# Fitting a nanobody to a STAS domain

A patch that mixes oily side chains with acidic ones poses a chemical problem: a binder has to cover the hydrocarbon without stranding nearby charges away from water. The site studied here, on a STAS domain-containing protein from Planctomycetaceae, is such a patch, and the binder is a nanobody. Every structure and outcome below is a computer's prediction, not a laboratory measurement.

The target sequence is: MKTAQETFDVYQSGELCVIGFGDRDPLDISVPDCQDELNRLIEKTGGKALAVDMTGLKLIASGMLGLLASLNRDGVRVMLFNPSEDILEVLDITNLNQLISTHTVEV

The starting nanobody is: DVQLQASGGGSVQAGGSLRLSCVASQNIEDFIILGWYRQVPGSQRERVALIVDDDTSIAGSVEGRFTISRDNAKNSIYLQMNNLKPEDSAVYYCRAVGSREYWGQGTQVTVSS

Folding the sequences together gives this model.
Amino acid sequence: MKTAQETFDVYQSGELCVIGFGDRDPLDISVPDCQDELNRLIEKTGGKALAVDMTGLKLIASGMLGLLASLNRDGVRVMLFNPSEDILEVLDITNLNQLISTHTVEV
Amino acid sequence: DVQLQASGGGSVQAGGSLRLSCVASQNIEDFIILGWYRQVPGSQRERVALIVDDDTSIAGSVEGRFTISRDNAKNSIYLQMNNLKPEDSAVYYCRAVGSREYWGQGTQVTVSS
Repeated sequence: MKTAQETFDVYQSGELCVIGFGDRDPLDISVPDCQDELNRLIEKTGGKALAVDMTGLKLIASGMLGLLASLNRDGVRVMLFNPSEDILEVLDITNLNQLISTHTVEV
Repeated sequence: DVQLQASGGGSVQAGGSLRLSCVASQNIEDFIILGWYRQVPGSQRERVALIVDDDTSIAGSVEGRFTISRDNAKNSIYLQMNNLKPEDSAVYYCRAVGSREYWGQGTQVTVSS
């Protein structure tokens, strides 16, 4: 059985999972596939928090942000690191900033 | 490459209305952010109204007076501007953001008191 993630890279797993999209264009990523892969990661690890590295990402679909926010309702704390101004705008207009925290750190 | 053509500006008396149009050269459903911005000479460009999927956001300074909408069949977004005030005078730019960012050429709105 293959356990590799097709839609994201895992940088750290455990109670805190850290992922990123690498060189992928998040606008080309299947949201249902990413949802399945994230659910498997969280179930396998028992993760309570998910950090998503957004460094260098210009934009991400609002449906993808909605997917990430849905994990919050399942008890997983979701954090985005280094989101672009456009990503912050999407979070604000869709009201997902109530469910997803954002952080800016030096890379 | 995507082109955005803005139109509908002009001169109007305070209290009047204008409708701005922005036509894209390709399907606007391909974009995540669609919106209108405005700029007065010497100032930074400011957000007026945005569409993100089914959600809209209107800047507080124009809330209740301006409405943003789109027509996917015509690849167009619109800004309906009612009860215009002299401080609304600016060049209005449409913007579309997906994999890349695109701006229209701008359309001048001038509101006299």

Numbering runs sequentially along each chain and follows no antibody scheme. At the start, the binder's CDR1 loop rests on a mostly oily surface around target L59 and V90, CDR2 follows the helix bearing target E89 and I93, and CDR3 reaches target L59 and D86. Each variant is made from the working design, the best so far, and compared with it.

## 1. V52I

Binder V52, in CDR2, packs against target V90 and I93. Is the V52I variant predicted to lose or gain affinity?

It loses a great deal, and no reliable bound arrangement emerges. Isoleucine adds just one carbon, so the space against this helix may already be full. Valine stays.

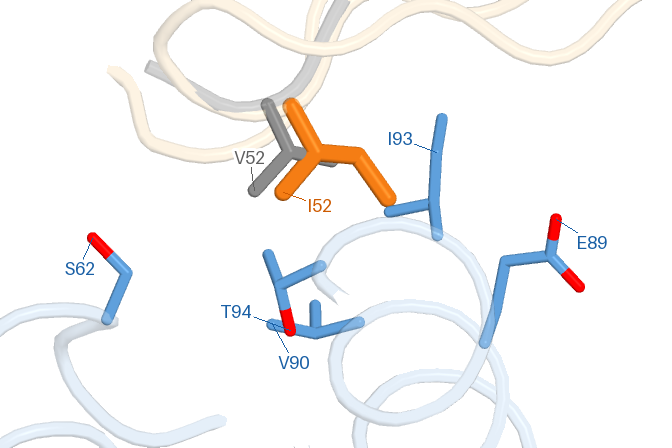
V52I is shown with target S62, E89, V90, I93 and T94; in close-ups the old side chain is gray, the new one orange and the target's residues blue. Throughout, dashed lines are the polar contacts of just the one model drawn; the text follows the consensus of the predictions, so the two can differ.

## 2. S99R

Binder S99, in CDR3, only grazes target D25 and L27. Would S99R be a step backward for predicted binding?

No, it is a step forward. Arginine forms salt bridges with target D25 and D28, although binder I32 loses touch with target A61. The long, positive side chain probably reaches acids that serine cannot. S99R joins the working design.

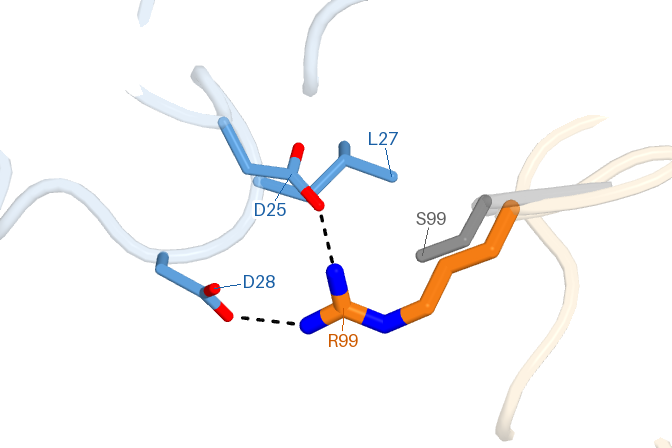
S99R is shown with target D25, L27 and D28.

## 3. S57D

Binder S57, in CDR2, lies against target I93. Does S57D weaken or strengthen the modelled association?

It weakens it. The nanobody adopts a different pose, in which the aspartate pairs with target K48. A negative charge may be unwelcome beside the acidic helix of the original site, and the new salt bridge evidently does not compensate. The substitution is dropped.

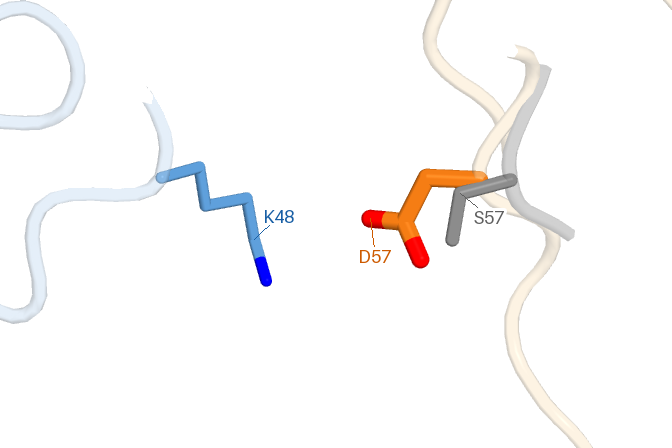
S57D is shown with target K48, with the old binder laid onto the new pose.

## 4. I32M and V52W

Binder I32, in CDR1, contacts target L27 and L59, while V52 contacts target V90 and I93. Is a variant with both I32M and V52W worth synthesizing for tighter binding?

No, it is predicted to bind far worse, with no convincing placement on the target. Tryptophan could crowd a spot that did not accept isoleucine, but this pair alone cannot assign blame. Neither substitution is kept.

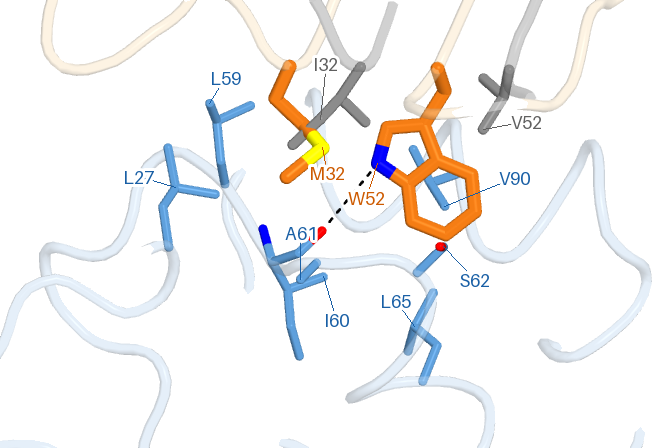
V52W and I32M are shown with target L27, L59, I60, A61, S62, L65 and V90.

## 5. I32M

Now only binder I32, the neighbor of target L27 and L59, is replaced. Does I32M damage predicted binding?

It does, severely. Methionine keeps target L59 but trades L27 for A61 and S62. Its flexible, unbranched chain may fit less snugly than isoleucine. This substitution could account for the previous loss by itself, leaving the effect of V52W unknown. I32 stays.

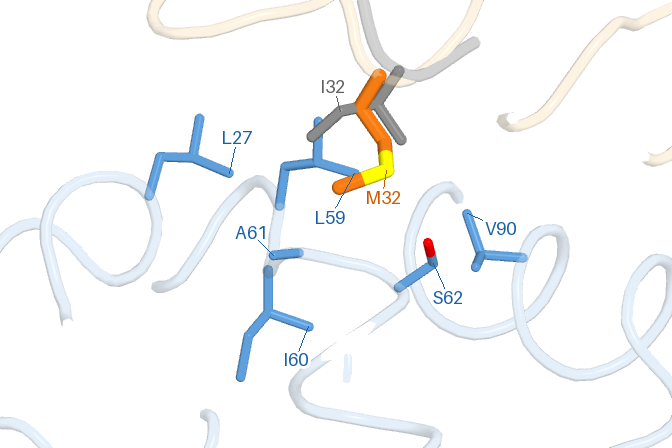
I32M is shown with target L27, L59, I60, A61, S62 and V90.

## 6. I32L

Leucine has the same atoms as binder I32, but branches farther from the backbone. With the contacts to target L27 and L59 at stake, does I32L improve or worsen computed binding?

It worsens it, though less than methionine does. Leucine touches target L59, S62 and V90. Elsewhere, binder D53 loses its hydrogen bond to target S62, and binder R95 comes near the like charge of target K58. A change of shape seems enough to unsettle the surroundings, and I32L is set aside.

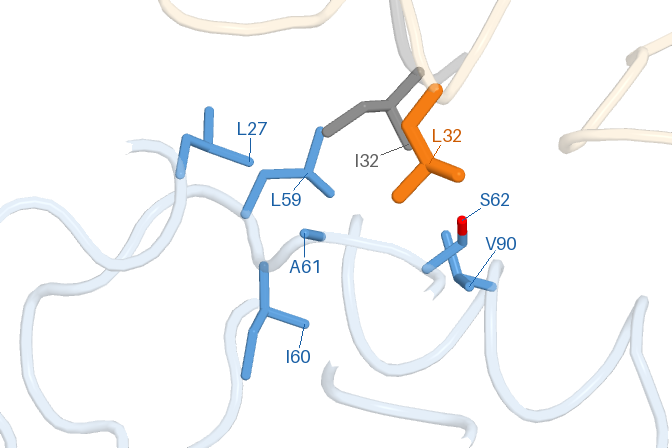
I32L is shown with target L27, L59, I60, A61, S62 and V90.

## 7. L50T

Binder L50, in CDR2, leans on target E89 and I93. Should we expect L50T to lose or gain affinity?

The predicted loss is large, and the complex has no dependable pose. Threonine may be too short to cover this stretch of helix. The working design keeps leucine.

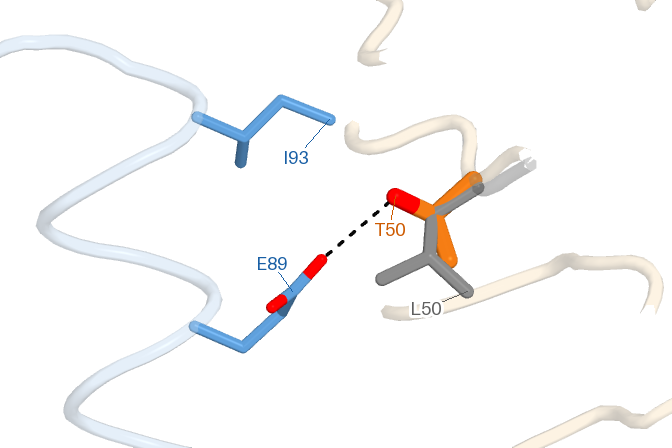
L50T is shown with target E89 and I93.

## 8. R99Y

Binder R99 bridges target D25 and D28. Would R99Y set predicted binding back?

Yes, a long way, with no trustworthy docking left. Tyrosine cannot supply the charge. Yet the starting serine has none either and still docks, so the bulky ring may be a problem too. Arginine remains.

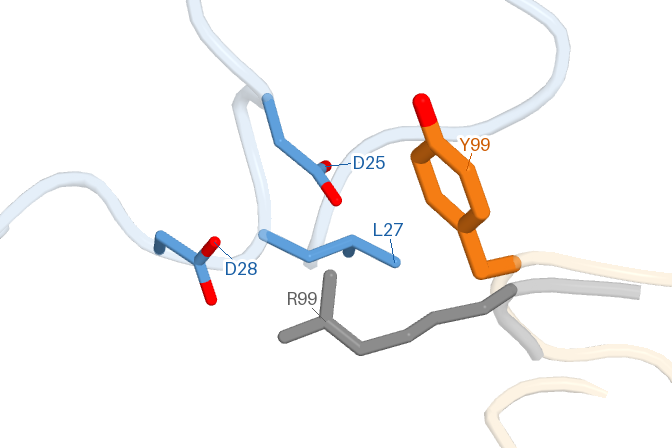
R99Y is shown with target D25, L27 and D28, with the variant laid onto the earlier design's pose.

## 9. S57K

We return to binder S57, beside target I93. Does S57K make the modelled association weaker or stronger?

It makes it stronger. Lysine preserves the I93 contact and adds a salt bridge to target D92. Its hydrocarbon stem and positive tip appear to suit an oily residue next to an acid, and the loss with aspartate fits the same charge preference. S57K is carried forward.

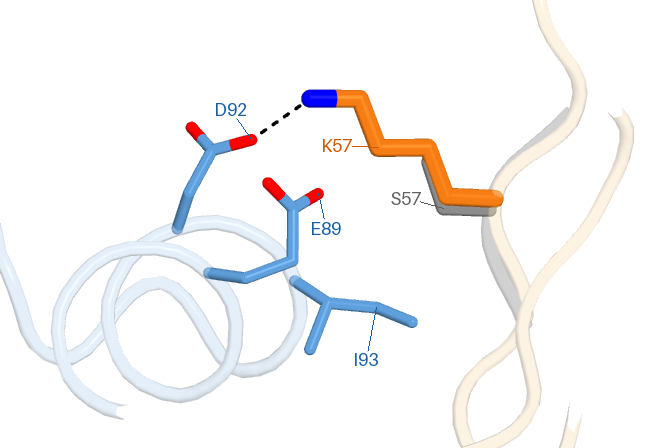
S57K is shown with target E89, D92 and I93.

## 10. V97A and R100G

In the binder's CDR3, V97 rests on target L59, while R100 makes no lasting contact. Is the variant combining V97A and R100G worth making?

Yes, likely so, since predicted binding improves. Alanine only brushes target L59, and glycine has no steady partner, so the contacts do not explain the gain. Smaller residues may let the loop settle more easily, but neither can be credited separately. Both enter the working design.

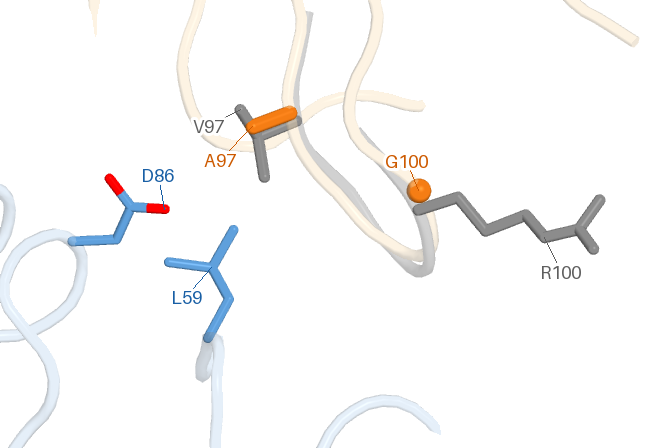
V97A and R100G are shown with target L59 and D86.

## 11. A97L and G98S

Binder A97 lightly touches target L59, and its neighbor G98 skims target L27 and L59. Do A97L and G98S together harm computed binding?

They do. Leucine now presses against target K58, L59 and D86, while serine stays as peripheral as glycine was, so more contact does not ensure a better design. Either the added bulk or the loss of glycine's flexibility could be responsible. Both are discarded.

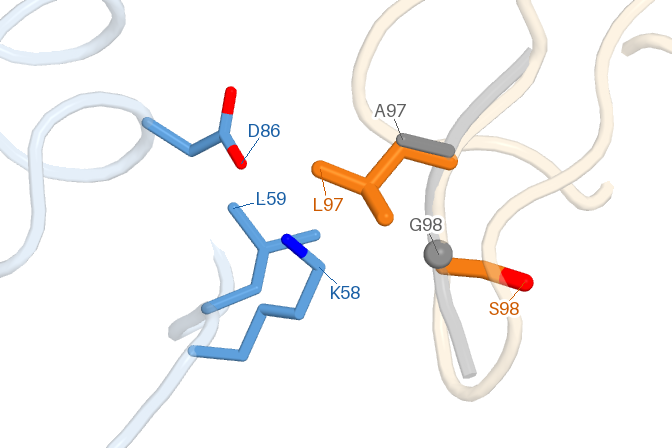
A97L and G98S are shown with target K58, L59 and D86.

## 12. R95G

Binder R95, at the base of CDR3, forms a salt bridge with target D86. Is binding predicted to improve or worsen with R95G?

It worsens sharply, and the nanobody finds no well-defined position. Glycine removes the partner for D86 and may also loosen the foot of the loop. R95 is retained.

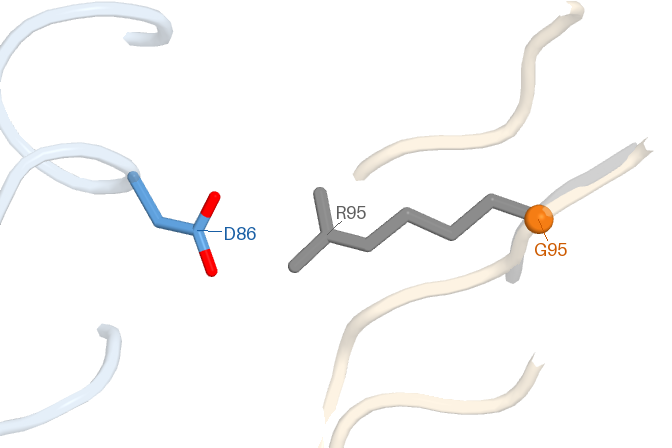
R95G is shown with target D86, with the variant laid onto the earlier design's pose.

## 13. I32V

In the current working design, binder I32 touches target L27, L59 and A61. Does I32V lose or gain predicted affinity?

It does neither, even though valine keeps only L59. Valine and isoleucine both branch at the first side-chain carbon, unlike leucine and methionine, so that shape may matter more than reaching L27. With no clear gain, I32 stays.

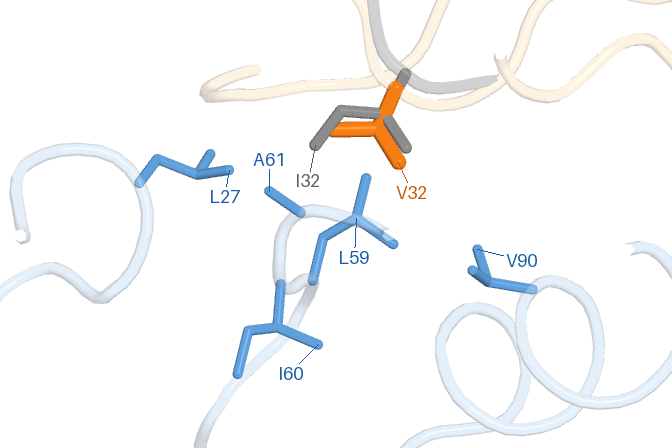
I32V is shown with target L27, L59, I60, A61 and V90.

## 14. D55E

Binder D55, in CDR2, makes only glancing contact with target I93 and T94. Would D55E be a step backward in the prediction?

No, it is more like standing still. The longer glutamate settles against target I93 with the same charge, and this position probably lies too near the rim for that to matter. D55 is kept.

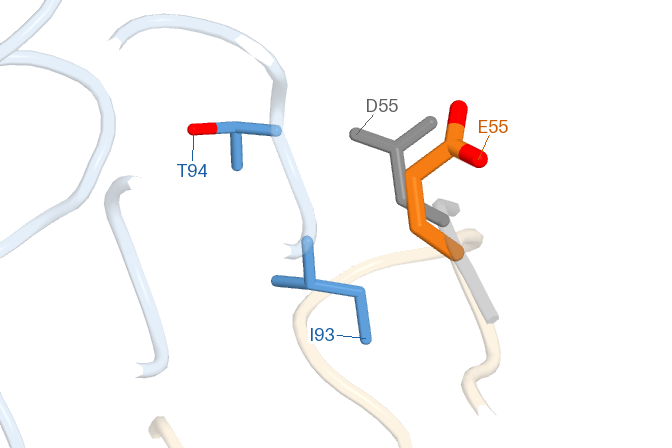
D55E is shown with target I93 and T94.

## 15. I33N

Binder I33, in CDR1, nestles among target L59, D86 and V90. Does I33N weaken or strengthen the computed association?

It weakens it greatly. Asparagine holds on to L59 alone. A polar amide is probably a poor replacement for hydrocarbon between a leucine and a valine, where it has little to hydrogen-bond with. Isoleucine stays.

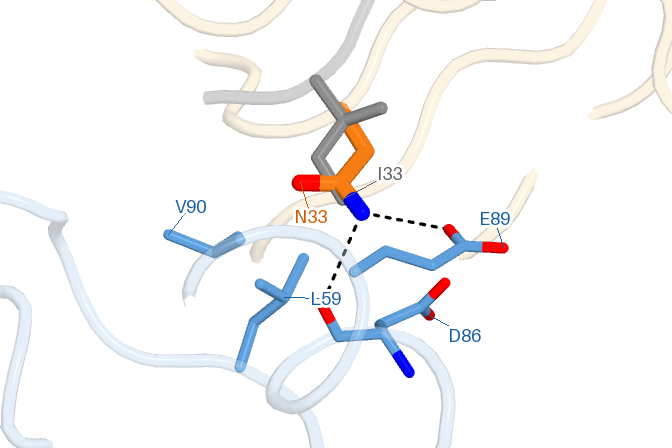
I33N is shown with target L59, D86, E89 and V90.

## 16. L50R

Binder L50 currently rests on target E89. If the goal is tighter binding, is L50R worth synthesizing?

Probably not, as predicted binding looks unchanged. Arginine forms a salt bridge with E89 and touches target I93. Binder V52 and D55 gain contact with target T94, but binder I33 loses target L59, so the effects may cancel. Arginine's long stem plausibly gives the coverage that threonine lacks. L50 remains.

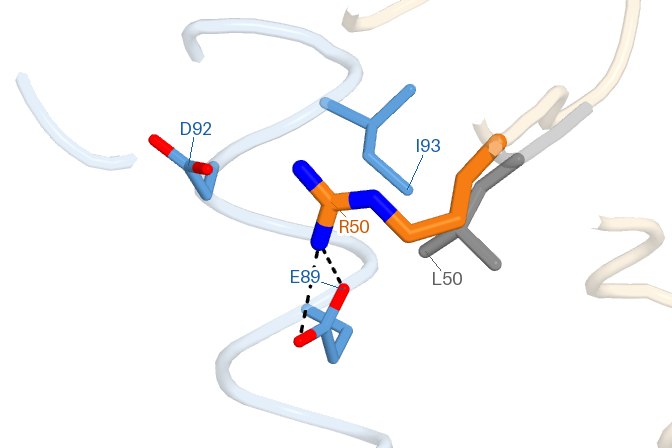
L50R is shown with target E89, D92 and I93.

## 17. D53E

Binder D53, in CDR2, hydrogen-bonds to target S62. Does D53E damage modelled binding?

It does not; binding holds steady. Glutamate makes the same hydrogen bond, which suggests that either acid can reach the serine. The working design keeps D53.

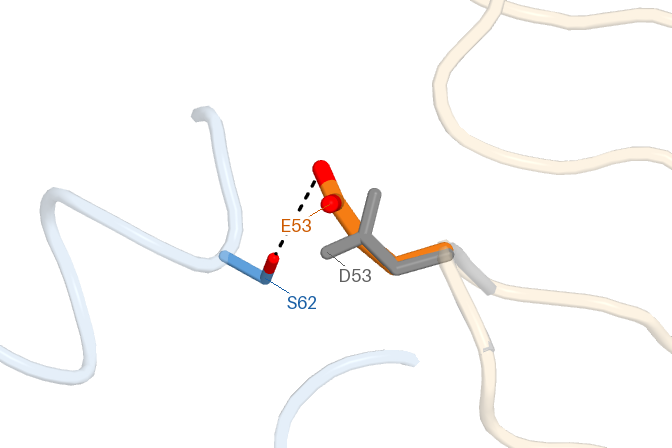
D53E is shown with target S62.

## 18. D53E and R95P

Binder D53 pairs with target S62, and binder R95 with target D86. Does combining D53E with R95P improve or worsen predicted binding?

It worsens it drastically, leaving no credible bound pose. Because D53E alone is neutral, proline is the likely cause. Like glycine, it cannot pair with D86, and it may distort the backbone as well. Neither substitution is adopted.

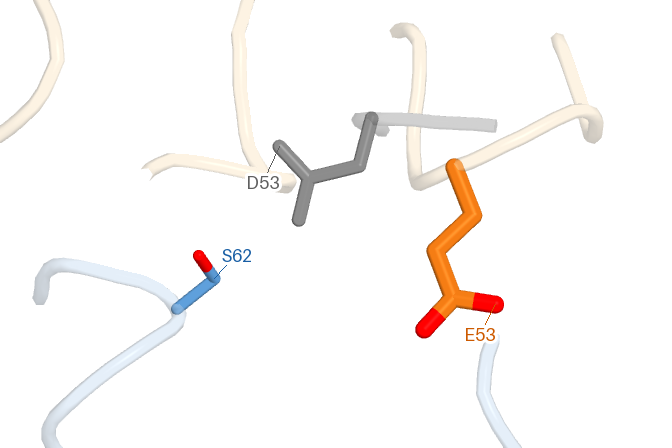
D53E is shown with target S62.

## 19. L50Y and R95K

Binder L50 lies on target E89, and binder R95 bridges to target D86. Is a variant carrying L50Y and R95K expected to lose or gain affinity?

It is predicted to lose heavily. Yet tyrosine hydrogen-bonds to target D92 and touches I93, lysine bridges both D86 and E89, and binder Y37 gains a hydrogen bond to E89. These attractive-looking contacts do not explain the loss, and neither substitution is tested alone. Both are left out.

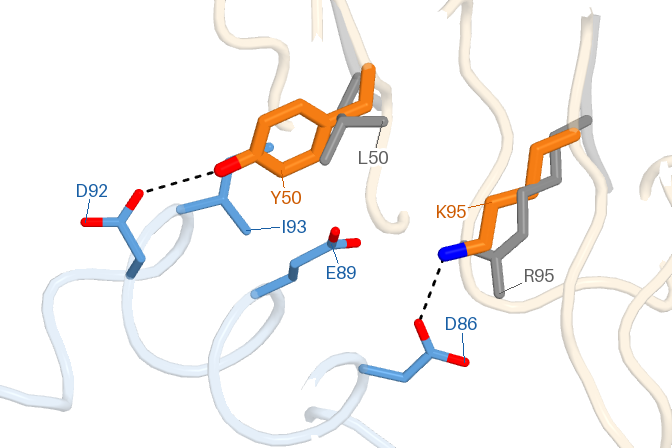
L50Y and R95K are shown with target D86, E89, D92 and I93.

## What this target wants

The best design overall comes from variant 10 and carries S99R, S57K, V97A and R100G. It is predicted to bind far better than the starting nanobody, with a confidently modelled interface.

Its sequence is: DVQLQASGGGSVQAGGSLRLSCVASQNIEDFIILGWYRQVPGSQRERVALIVDDDTKIAGSVEGRFTISRDNAKNSIYLQMNNLKPEDSAVYYCRAAGRGEYWGQGTQVTVSS

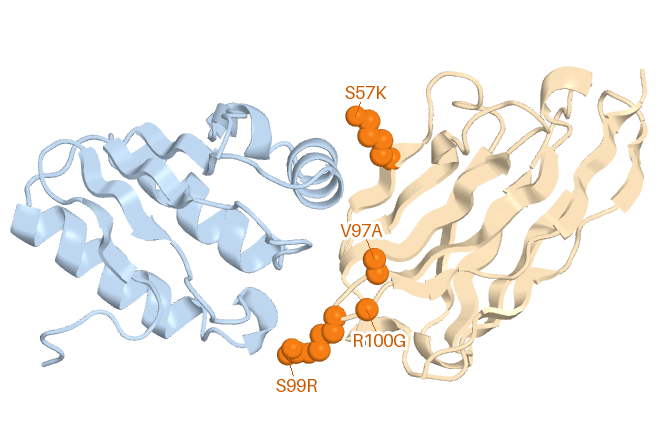
The whole final complex is shown with the target pale blue, the binder pale orange and the side chains that differ from the start as orange spheres.

The predictions favor a closely fitted hydrophobic center. Binder I32, I33 and V52 cover target L27, L59, A61, V90 and I93. Position 32 prefers isoleucine or valine, position 33 does much better with isoleucine than with asparagine, and position 52 does best with valine. Position 50 accepts leucine or arginine against target E89.

Around that center, the predictions favor positive side chains facing the target's acids: binder R99 with D25 and D28, K57 with D92, and R95 with D86. Binder R47 also pairs with target E89, and binder E101 sits near the like charge of target D86, but neither is varied here. Either acid serves at binder position 53, opposite target S62, and at 55. In CDR3, the small A97 and G100 are favored as a pair.

The models argue against methionine or leucine at binder position 32, a polar amide at 33, threonine at 50, extra bulk at 52, an acid at 57, glycine or proline at 95, tyrosine at 99, and enlarging 97 and 98 together. Added contacts alone, even salt bridges, do not ensure better predicted binding.